# Mutating a helical minibinder against a TlpA family disulfide reductase

A surface that mixes oily and charged side chains poses a double problem for a binder. Nonpolar groups have to be covered closely enough to exclude water, while charged groups need either a partner or continued access to solvent. The site studied here, on a TlpA family protein disulfide reductase from the Bacteroidota/Chlorobiota group, was of this kind, with tryptophans, prolines and isoleucines lying among arginines and aspartates.

Target sequence: MKTVFYSIIFSSYLLFPSALPAQKKANLEGIAIGGTAPEIELPTVDGEVFRLSQLRGKLVLLDFWASWCAPCRRKMPRLLEVYDKYKNTGFDEGEKGFEIVLVSLDRNDNYWKSSIKKDSTGILLNVGDMKGWDCAAAKKYNVRIIPSSVLLDGKGKIIAIDLSPKDLSKKLKRLKRGGWFWF

Starting binder sequence: MSRREVERRERRYRRRFERVMRERSPEERYEMARRYVRAEDEIEARLVAGDEDNADELTVLLQMIGLFLRLLERRARSNPRLAALVARLR

The two are predicted to dock like this:
Amino acid sequence: MKTVFYSIIFSSYLLFPSALPAQKKANLEGIAIGGTAPEIELPTVDGEVFRLSQLRGKLVLLDFWASWCAPCRRKMPRLLEVYDKYKNTGFDEGEKGFEIVLVSLDRNDNYWKSSIKKDSTGILLNVGDMKGWDCAAAKKYNVRIIPSSVLLDGKGKIIAIDLSPKDLSKKLKRLKRGGWFWF
Amino acid sequence: MSRREVERRERRYRRRFERVMRERSPEERYEMARRYVRAEDEIEARLVAGDEDNADELTVLLQMIGLFLRLLERRARSNPRLAALVARLR
């Protein structure tokens, strides 16, 4: 099994020199701080229609993940802690609350739902259309690798991209009303 | 594996993909793709189960397989013989 996997990797990299400078191909191409986040319209895990514009007035983290993405899954406990801490927080620009939207790039509904259960992320907003990389939101946001994330203010303006859970916590602390006066 | 390392590997893979495609017939491209589709399902199942020593490497591999298949599908839009072969994947 592992030998077959490494053969696939090696056949893809056969005789390839690694010295070329990185082409600036931005994951999330077209998603810029200060810009308006594209609308998302996707089914929730319960079959209801979710629209990103329904969350205006709150800080929102959009988190692109999949059940097969080990680093995505590994950060979920910390994201749950941040959610619990800030979900009912007031923020500087008048936002009331913080939401996390988990946008799944899964192709298998059972894998998606079992991972939500295992990771205890059912309290978060779970959305996905089971189209893998053809997911409507992933295409709109030009998601090319996961994990990927975008933080939005209450007007749907992009204010950060790809924050780690630690940096997300720091960002939310700074945006909390009155937080900056002491530190 | 850091996000920077993943992005660097993706860029190298794209350049290599273009060279590989120039050097192979549509039939050879199809055989590569068929192997990748089979491997994709197996890797996905193992990662979802969560009990792999090489989970980070397999996550990167799965994303690279996905990239290859998307690039092949894009190339097939302008190549009827390749399009016919790609339609038989999955």

All structures and effects on binding described here came from computational prediction, and none from experiment.

The binder was a 90-residue design that met the target with three helices. Each variant carried one mutation and was compared with the parent, meaning the best design up to that point.

## R46D

Replacing R46 in binder helix 2 with aspartate left predicted affinity about the same. The arginine had rested against target M1, which the shorter aspartate only grazed. As the binder shifted, its R3 lost contact with target N27, I145 and D162, while its E10 and L67 reached target P21 and its M64 reached target L15. These gains and losses may have balanced, and the parent was retained.

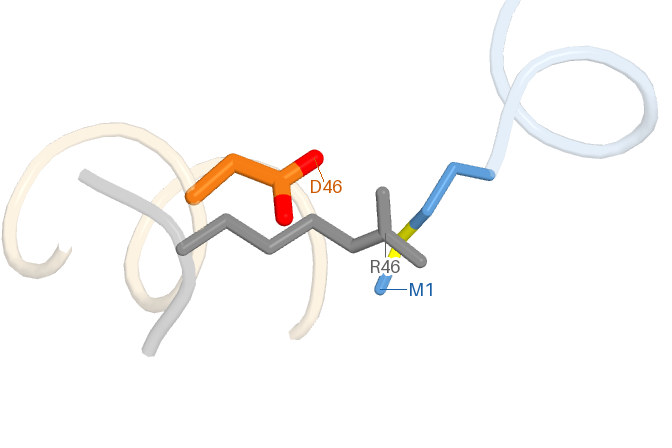
R46D beside target M1, with the old side chain in gray, the new one in orange and target residues in blue, as in all the close-ups. The close-ups each come from a single predicted structure, whose polar contacts are dashed; some don't hold up in repeat predictions, and the text doesn't count them.

## R46H

With histidine at the same position, the variant was a better predicted binder. H46 gave up the arginine's contact with target M1 and found no consistent partner, and a shift in position separated binder R3 from target N27. The contacts did not explain the improvement. R46H was carried forward in the new parent.

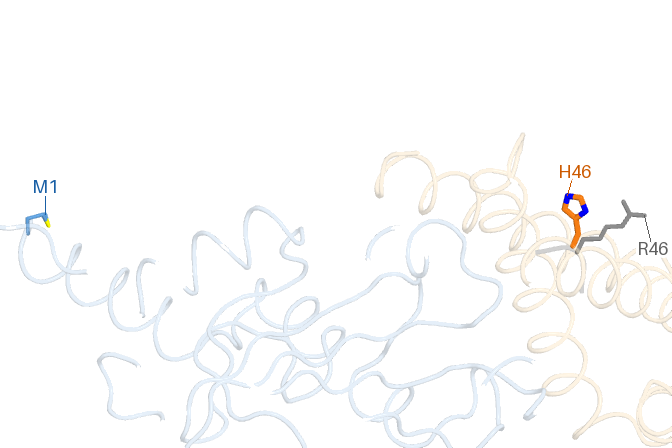
R46H shown with target M1.

## L47E

Predicted affinity fell sharply with L47E, in helix 2. The leucine had lain against target W68, and without it no reliable binding arrangement emerged. A carboxylate is costly to remove from water and probably made a poor cover for the tryptophan ring. The mutation was discarded.

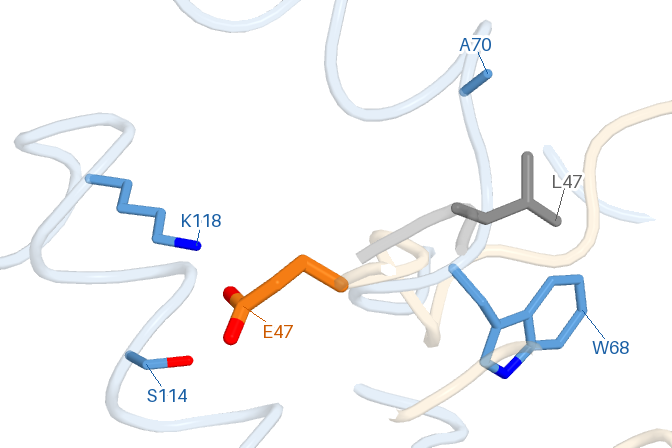
L47E laid onto the earlier design's pose, with target W68, A70, S114 and K118.

## R90W

R90W, at the binder's C-terminus, gave a much poorer predicted binder. The arginine had been near target R107, a potentially repulsive pairing. Tryptophan removed that pairing but made no lasting contact, and the binder moved. Nothing in these contacts accounted for so large a loss, and R90 was kept.

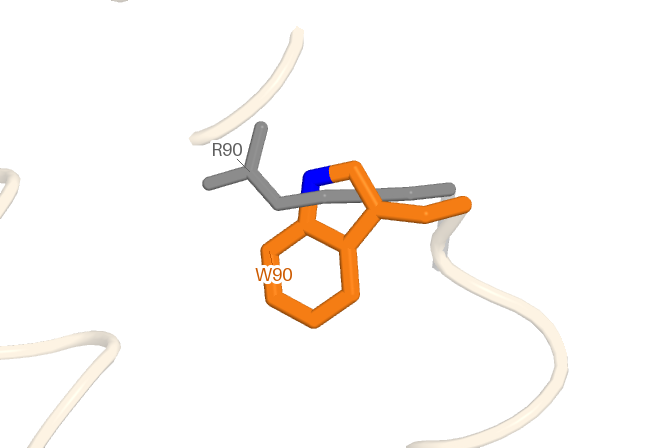
R90W with the old binder laid onto the new pose and no target residue near enough to draw.

## D56M

The helix 3 mutation D56M caused a large fall in predicted affinity. The aspartate had formed a salt bridge with target R74. Methionine lay against target A70 and P71 instead, and the binder adopted a different orientation. The ion pair had probably helped to position the helix, a job that nonpolar contact could not take over. D56 stayed.

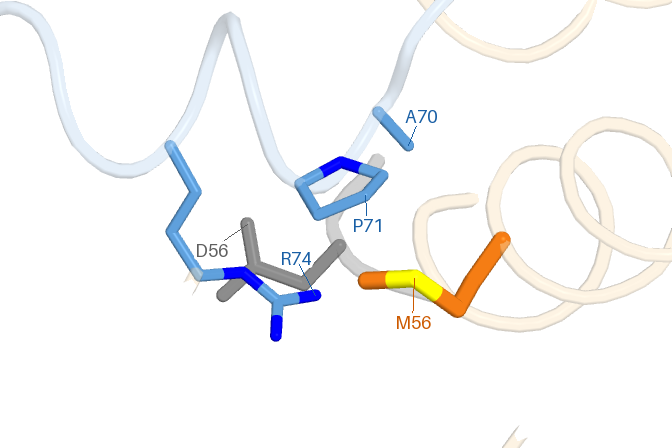
D56M with target A70, P71 and R74, the old binder laid onto the new pose.

## R3V

Predicted affinity fell when R3, in helix 1, became valine. The arginine had made a hydrogen bond to the backbone of target P147 and a salt bridge with target D162. Valine could make neither and settled against target I145 as the binder shifted. That nonpolar contact appeared to be an inadequate replacement, and the parent stood.

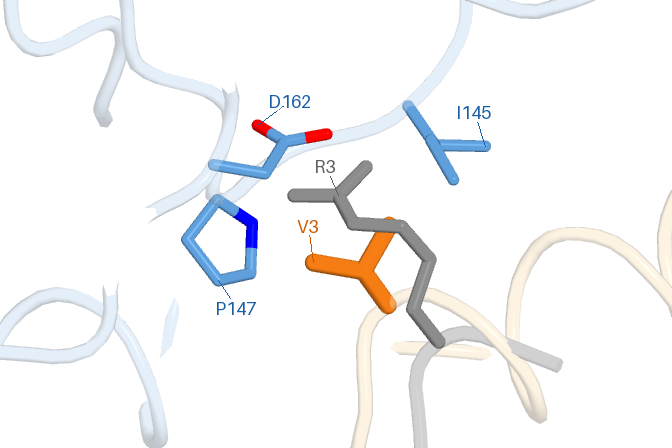
R3V with target I145, P147 and D162, the old binder laid onto the new pose.

## E73K

Predicted affinity rose with the charge reversal E73K in helix 3. The glutamate had lacked a regular partner, whereas lysine formed a salt bridge with target D134. The gain plausibly came from placing a positive charge within reach of this acid without sacrificing an existing contact. The new parent carried R46H and E73K.

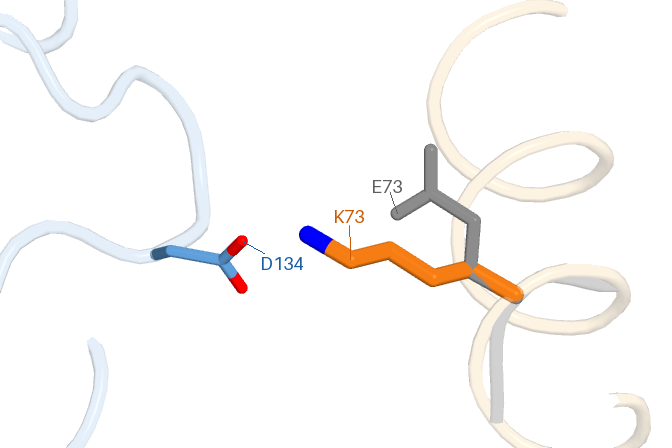
E73K with target D134, the old binder laid onto the new pose.

## E44D

The variant with E44D, in helix 2, was a far poorer predicted binder. The glutamate had lain against target W68 and Y111 and paired with target R107, despite the nearby negative charge of target D106. With aspartate, the complex could not be modelled with confidence. Since the charge was unchanged, the missing methylene group was the likely cause: a shorter chain may have been unable both to cover the rings and to reach the arginine. E44 was retained.

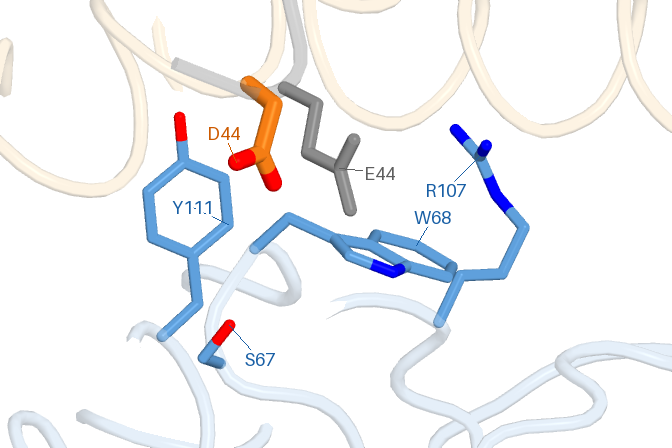
E44D laid onto the earlier design's pose, with target S67, W68, R107 and Y111.

## E10Y

Tyrosine in place of E10, in helix 1, made a better predicted binder. The glutamate had leaned on target R144 and formed a salt bridge with it. Tyrosine gave up the ion pair but stayed against R144 and extended to target I145. The binder also shifted, bringing its R3 more snugly against target D162 and taking its R90 away from target R107.

An aromatic ring can lie along both an arginine and an aliphatic side chain, and this broader coverage may have outweighed the lost salt bridge. E10Y joined R46H and E73K in the parent.

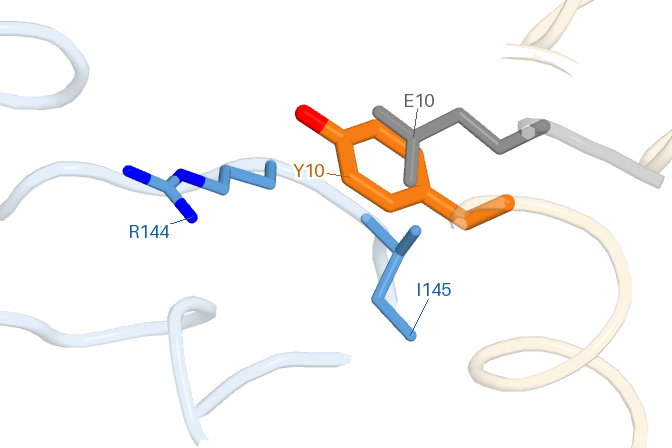
E10Y with target R144 and I145.

## E40K

Predicted affinity fell steeply on reversing the charge of E40 in helix 2. The glutamate had paired with target R107, while lysine found no stable partner. Binder D41 and E44 lost their own salt bridges to R107 as the binder moved, and binder V6 left target I145.

New contacts, from binder R3 to target P147, binder F17 to target F16 and binder V48 to target R73 through a backbone hydrogen bond, did not compensate. A positive charge had probably disrupted the whole acidic cluster around R107. The mutation was dropped.

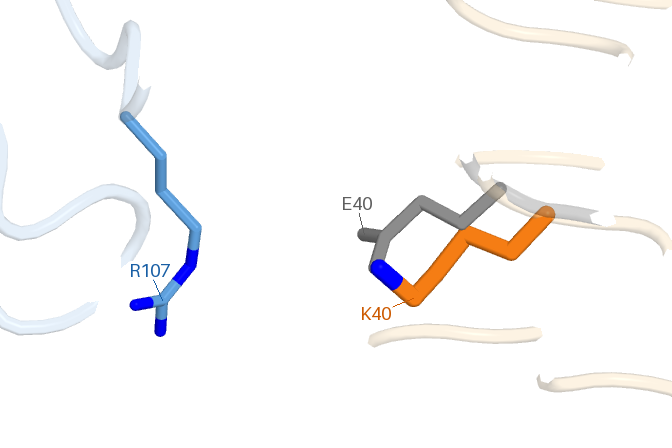
E40K with target R107.

## R70N

R70N, in helix 3, made little difference to predicted affinity. The arginine had lain against target W133, and the shorter asparagine only brushed W133 and D134. Elsewhere, binder A39 met target I8 and binder E52 paired with target R74. Either the original contact contributed little or these additions offset its loss. The parent was unchanged.

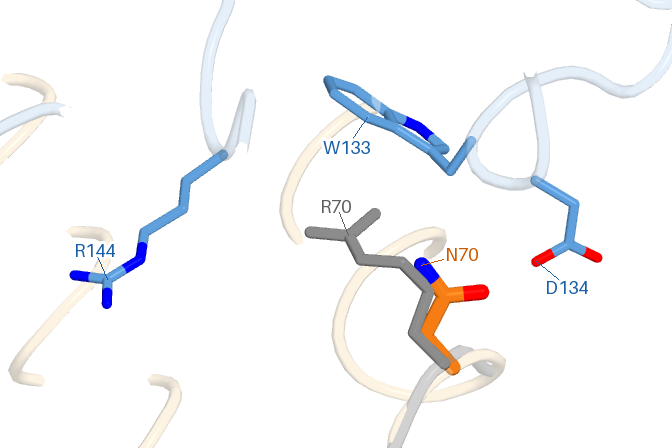
R70N with target W133, D134 and R144.

## Y36F

Predicted affinity held steady with Y36F in helix 2. Tyrosine had made marginal contact with target L14, and phenylalanine made similarly light contact with target I9, while binder R90 returned to the vicinity of target R107. The hydroxyl group seemed dispensable, but its removal offered no advantage and was not adopted.

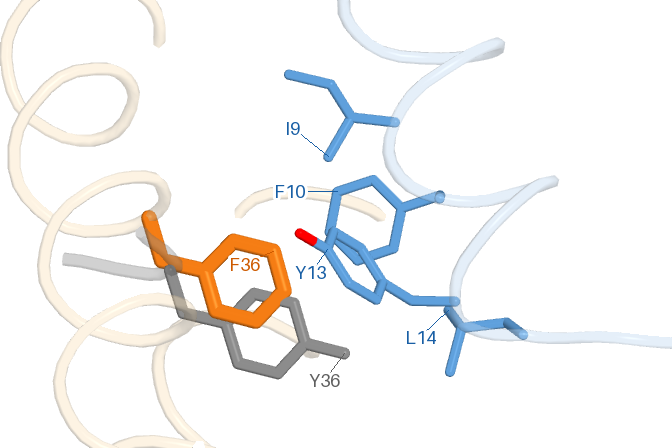
Y36F with target I9, F10, Y13 and L14.

## R3I

The R3I variant was a poorer predicted binder. In this parent, R3 lay against target I145 and D162, formed a salt bridge with D162, and hydrogen-bonded to target S148 and the backbone of P147. Isoleucine kept only a faint contact with I145. Together with R3V, this suggested that the position needed the reach and polar end of arginine, which was kept.

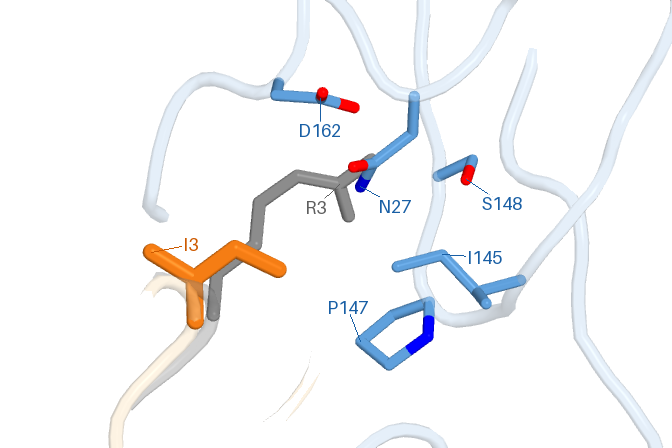
R3I with target N27, I145, P147, S148 and D162.

## Y36E

Glutamate at position 36 produced a much poorer predicted binder. The tyrosine's slight contact with target L14 gave way to a slight contact with target S12, and the binder shifted. Such marginal contacts did little to explain the loss. Because phenylalanine had been tolerated, the ring may have supported the binder's own fold, or a charge may have been unwelcome beside this largely nonpolar stretch of the target. Y36 remained.

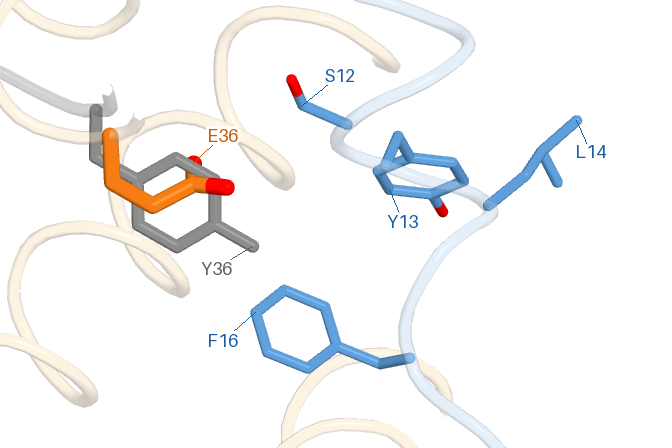
Y36E with target S12, Y13, L14 and F16.

## R15Y

Exchanging R15 in helix 1 for tyrosine left predicted affinity essentially level. The arginine had only skimmed target L20, P21 and Q23, and tyrosine made no persistent contact. Binder R90 again approached target R107. There was apparently little to lose at position 15, and the parent was kept.

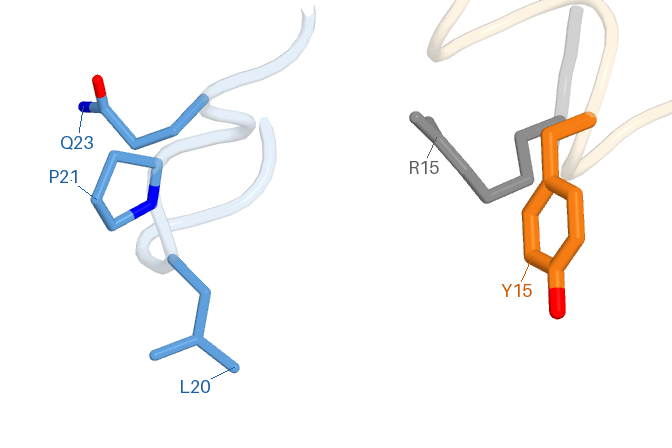
R15Y with target L20, P21 and Q23.

## R8M

The R8M variant, also in helix 1, was neither a better nor a poorer predicted binder. Neither side chain engaged the target consistently, although the binder shifted and its R90 came near target R107. The result fitted a position outside the interface, and the mutation was not taken forward.

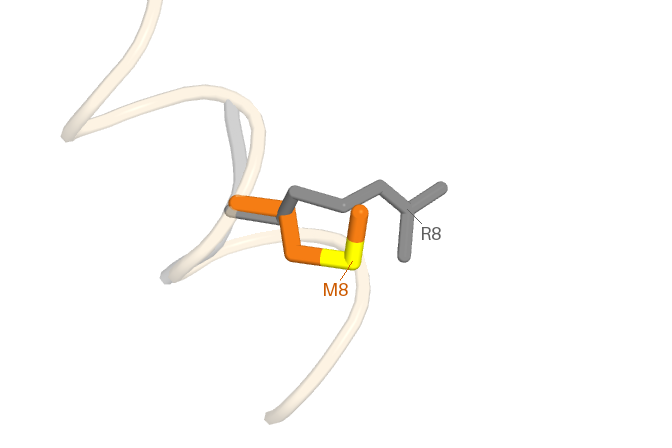
R8M with the old binder laid onto the new pose and no target residue within drawing range.

## L62F

Enlarging L62 in helix 3 to phenylalanine lowered predicted affinity. Both side chains lay against target W68, but with the ring the binder moved and its K73 lost the salt bridge to target D134. Binder R3 gained contact with target P147, binder V48 a backbone hydrogen bond with target R73, and binder E52 a salt bridge with target R74. The net loss suggested that the extra bulk disturbed a fit that already suited leucine, so L62 stayed.

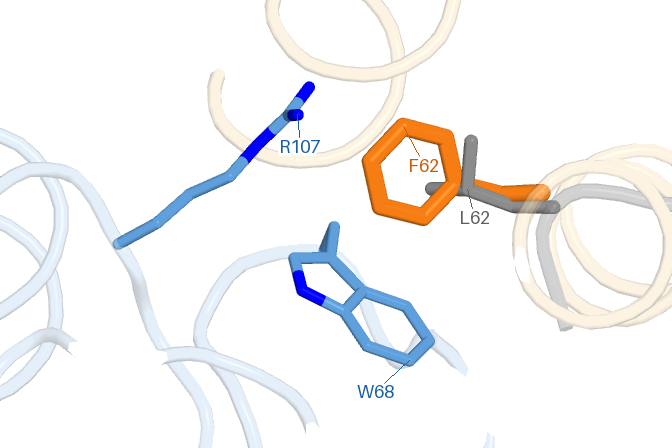
L62F with target W68 and R107.

## R15M

Predicted affinity was about unchanged with R15M. Methionine grazed target L20 and P21, as arginine had, but no longer reached Q23, and binder R77 came near the similarly charged target K139. As with tyrosine, position 15 seemed too peripheral to matter much, and the parent was retained.

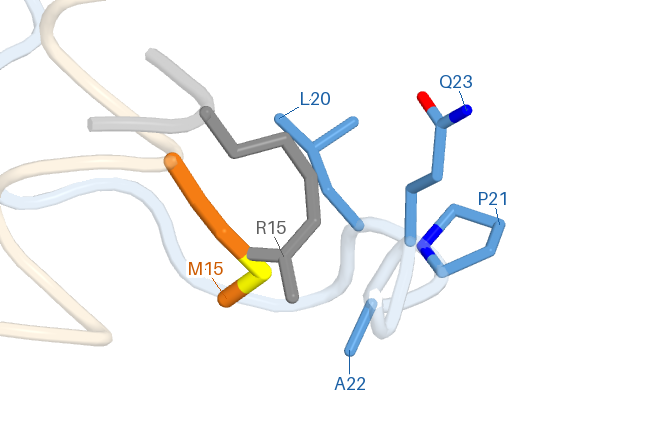
R15M with target L20, P21, A22 and Q23.

## The resulting design

The best design combined E10Y, R46H and E73K. It was a far better predicted binder than the starting design, and its interface was modelled with confidence. In this complex, binder H46 rested against target F5.

Final binder sequence: MSRREVERRYRRYRRRFERVMRERSPEERYEMARRYVRAEDEIEAHLVAGDEDNADELTVLLQMIGLFLRLLKRRARSNPRLAALVARLR

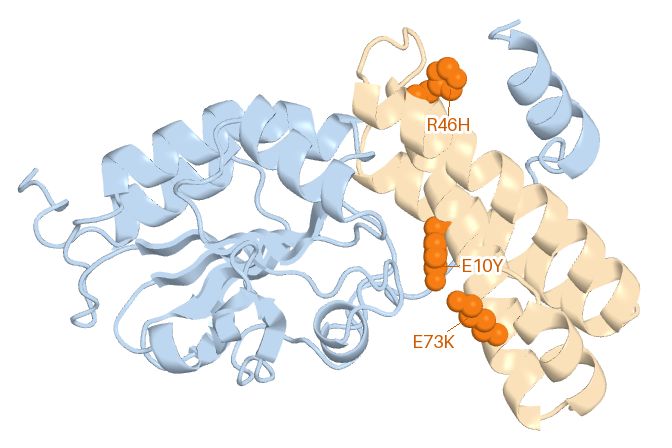
The whole final complex, with the target in pale blue, the binder in pale orange and the side chains that differ from the start as orange spheres.

## What this target wants from a binder

The predictions favored a close, largely aliphatic cover for target W68, supplied by binder L47, V48 and L62 together with the full length of E44. Binder T59 and Q63 also lay against this tryptophan and hydrogen-bonded to the target backbone, although neither was varied.

Around this center, the predictions favored complementary charges: binder E40, D41 and E44 for target R107, binder D56 for target R74, binder K73 for target D134, and binder R3 for target D162 and the neighboring polar groups. Beside target R144 and I145, tyrosine was preferred to glutamate at binder position 10. Histidine at binder position 46, arginine at 90 and an aromatic ring at 36 were also favored, for less clear reasons, while positions 8, 15 and 70 tolerated the substitutions tried.

The changes to avoid, according to the predictions, were an acid at binder position 36 or 47, a positive charge at 40, a shorter acid at 44, extra bulk at 62, and nonpolar replacements for the charged side chains at 3, 56 and 90.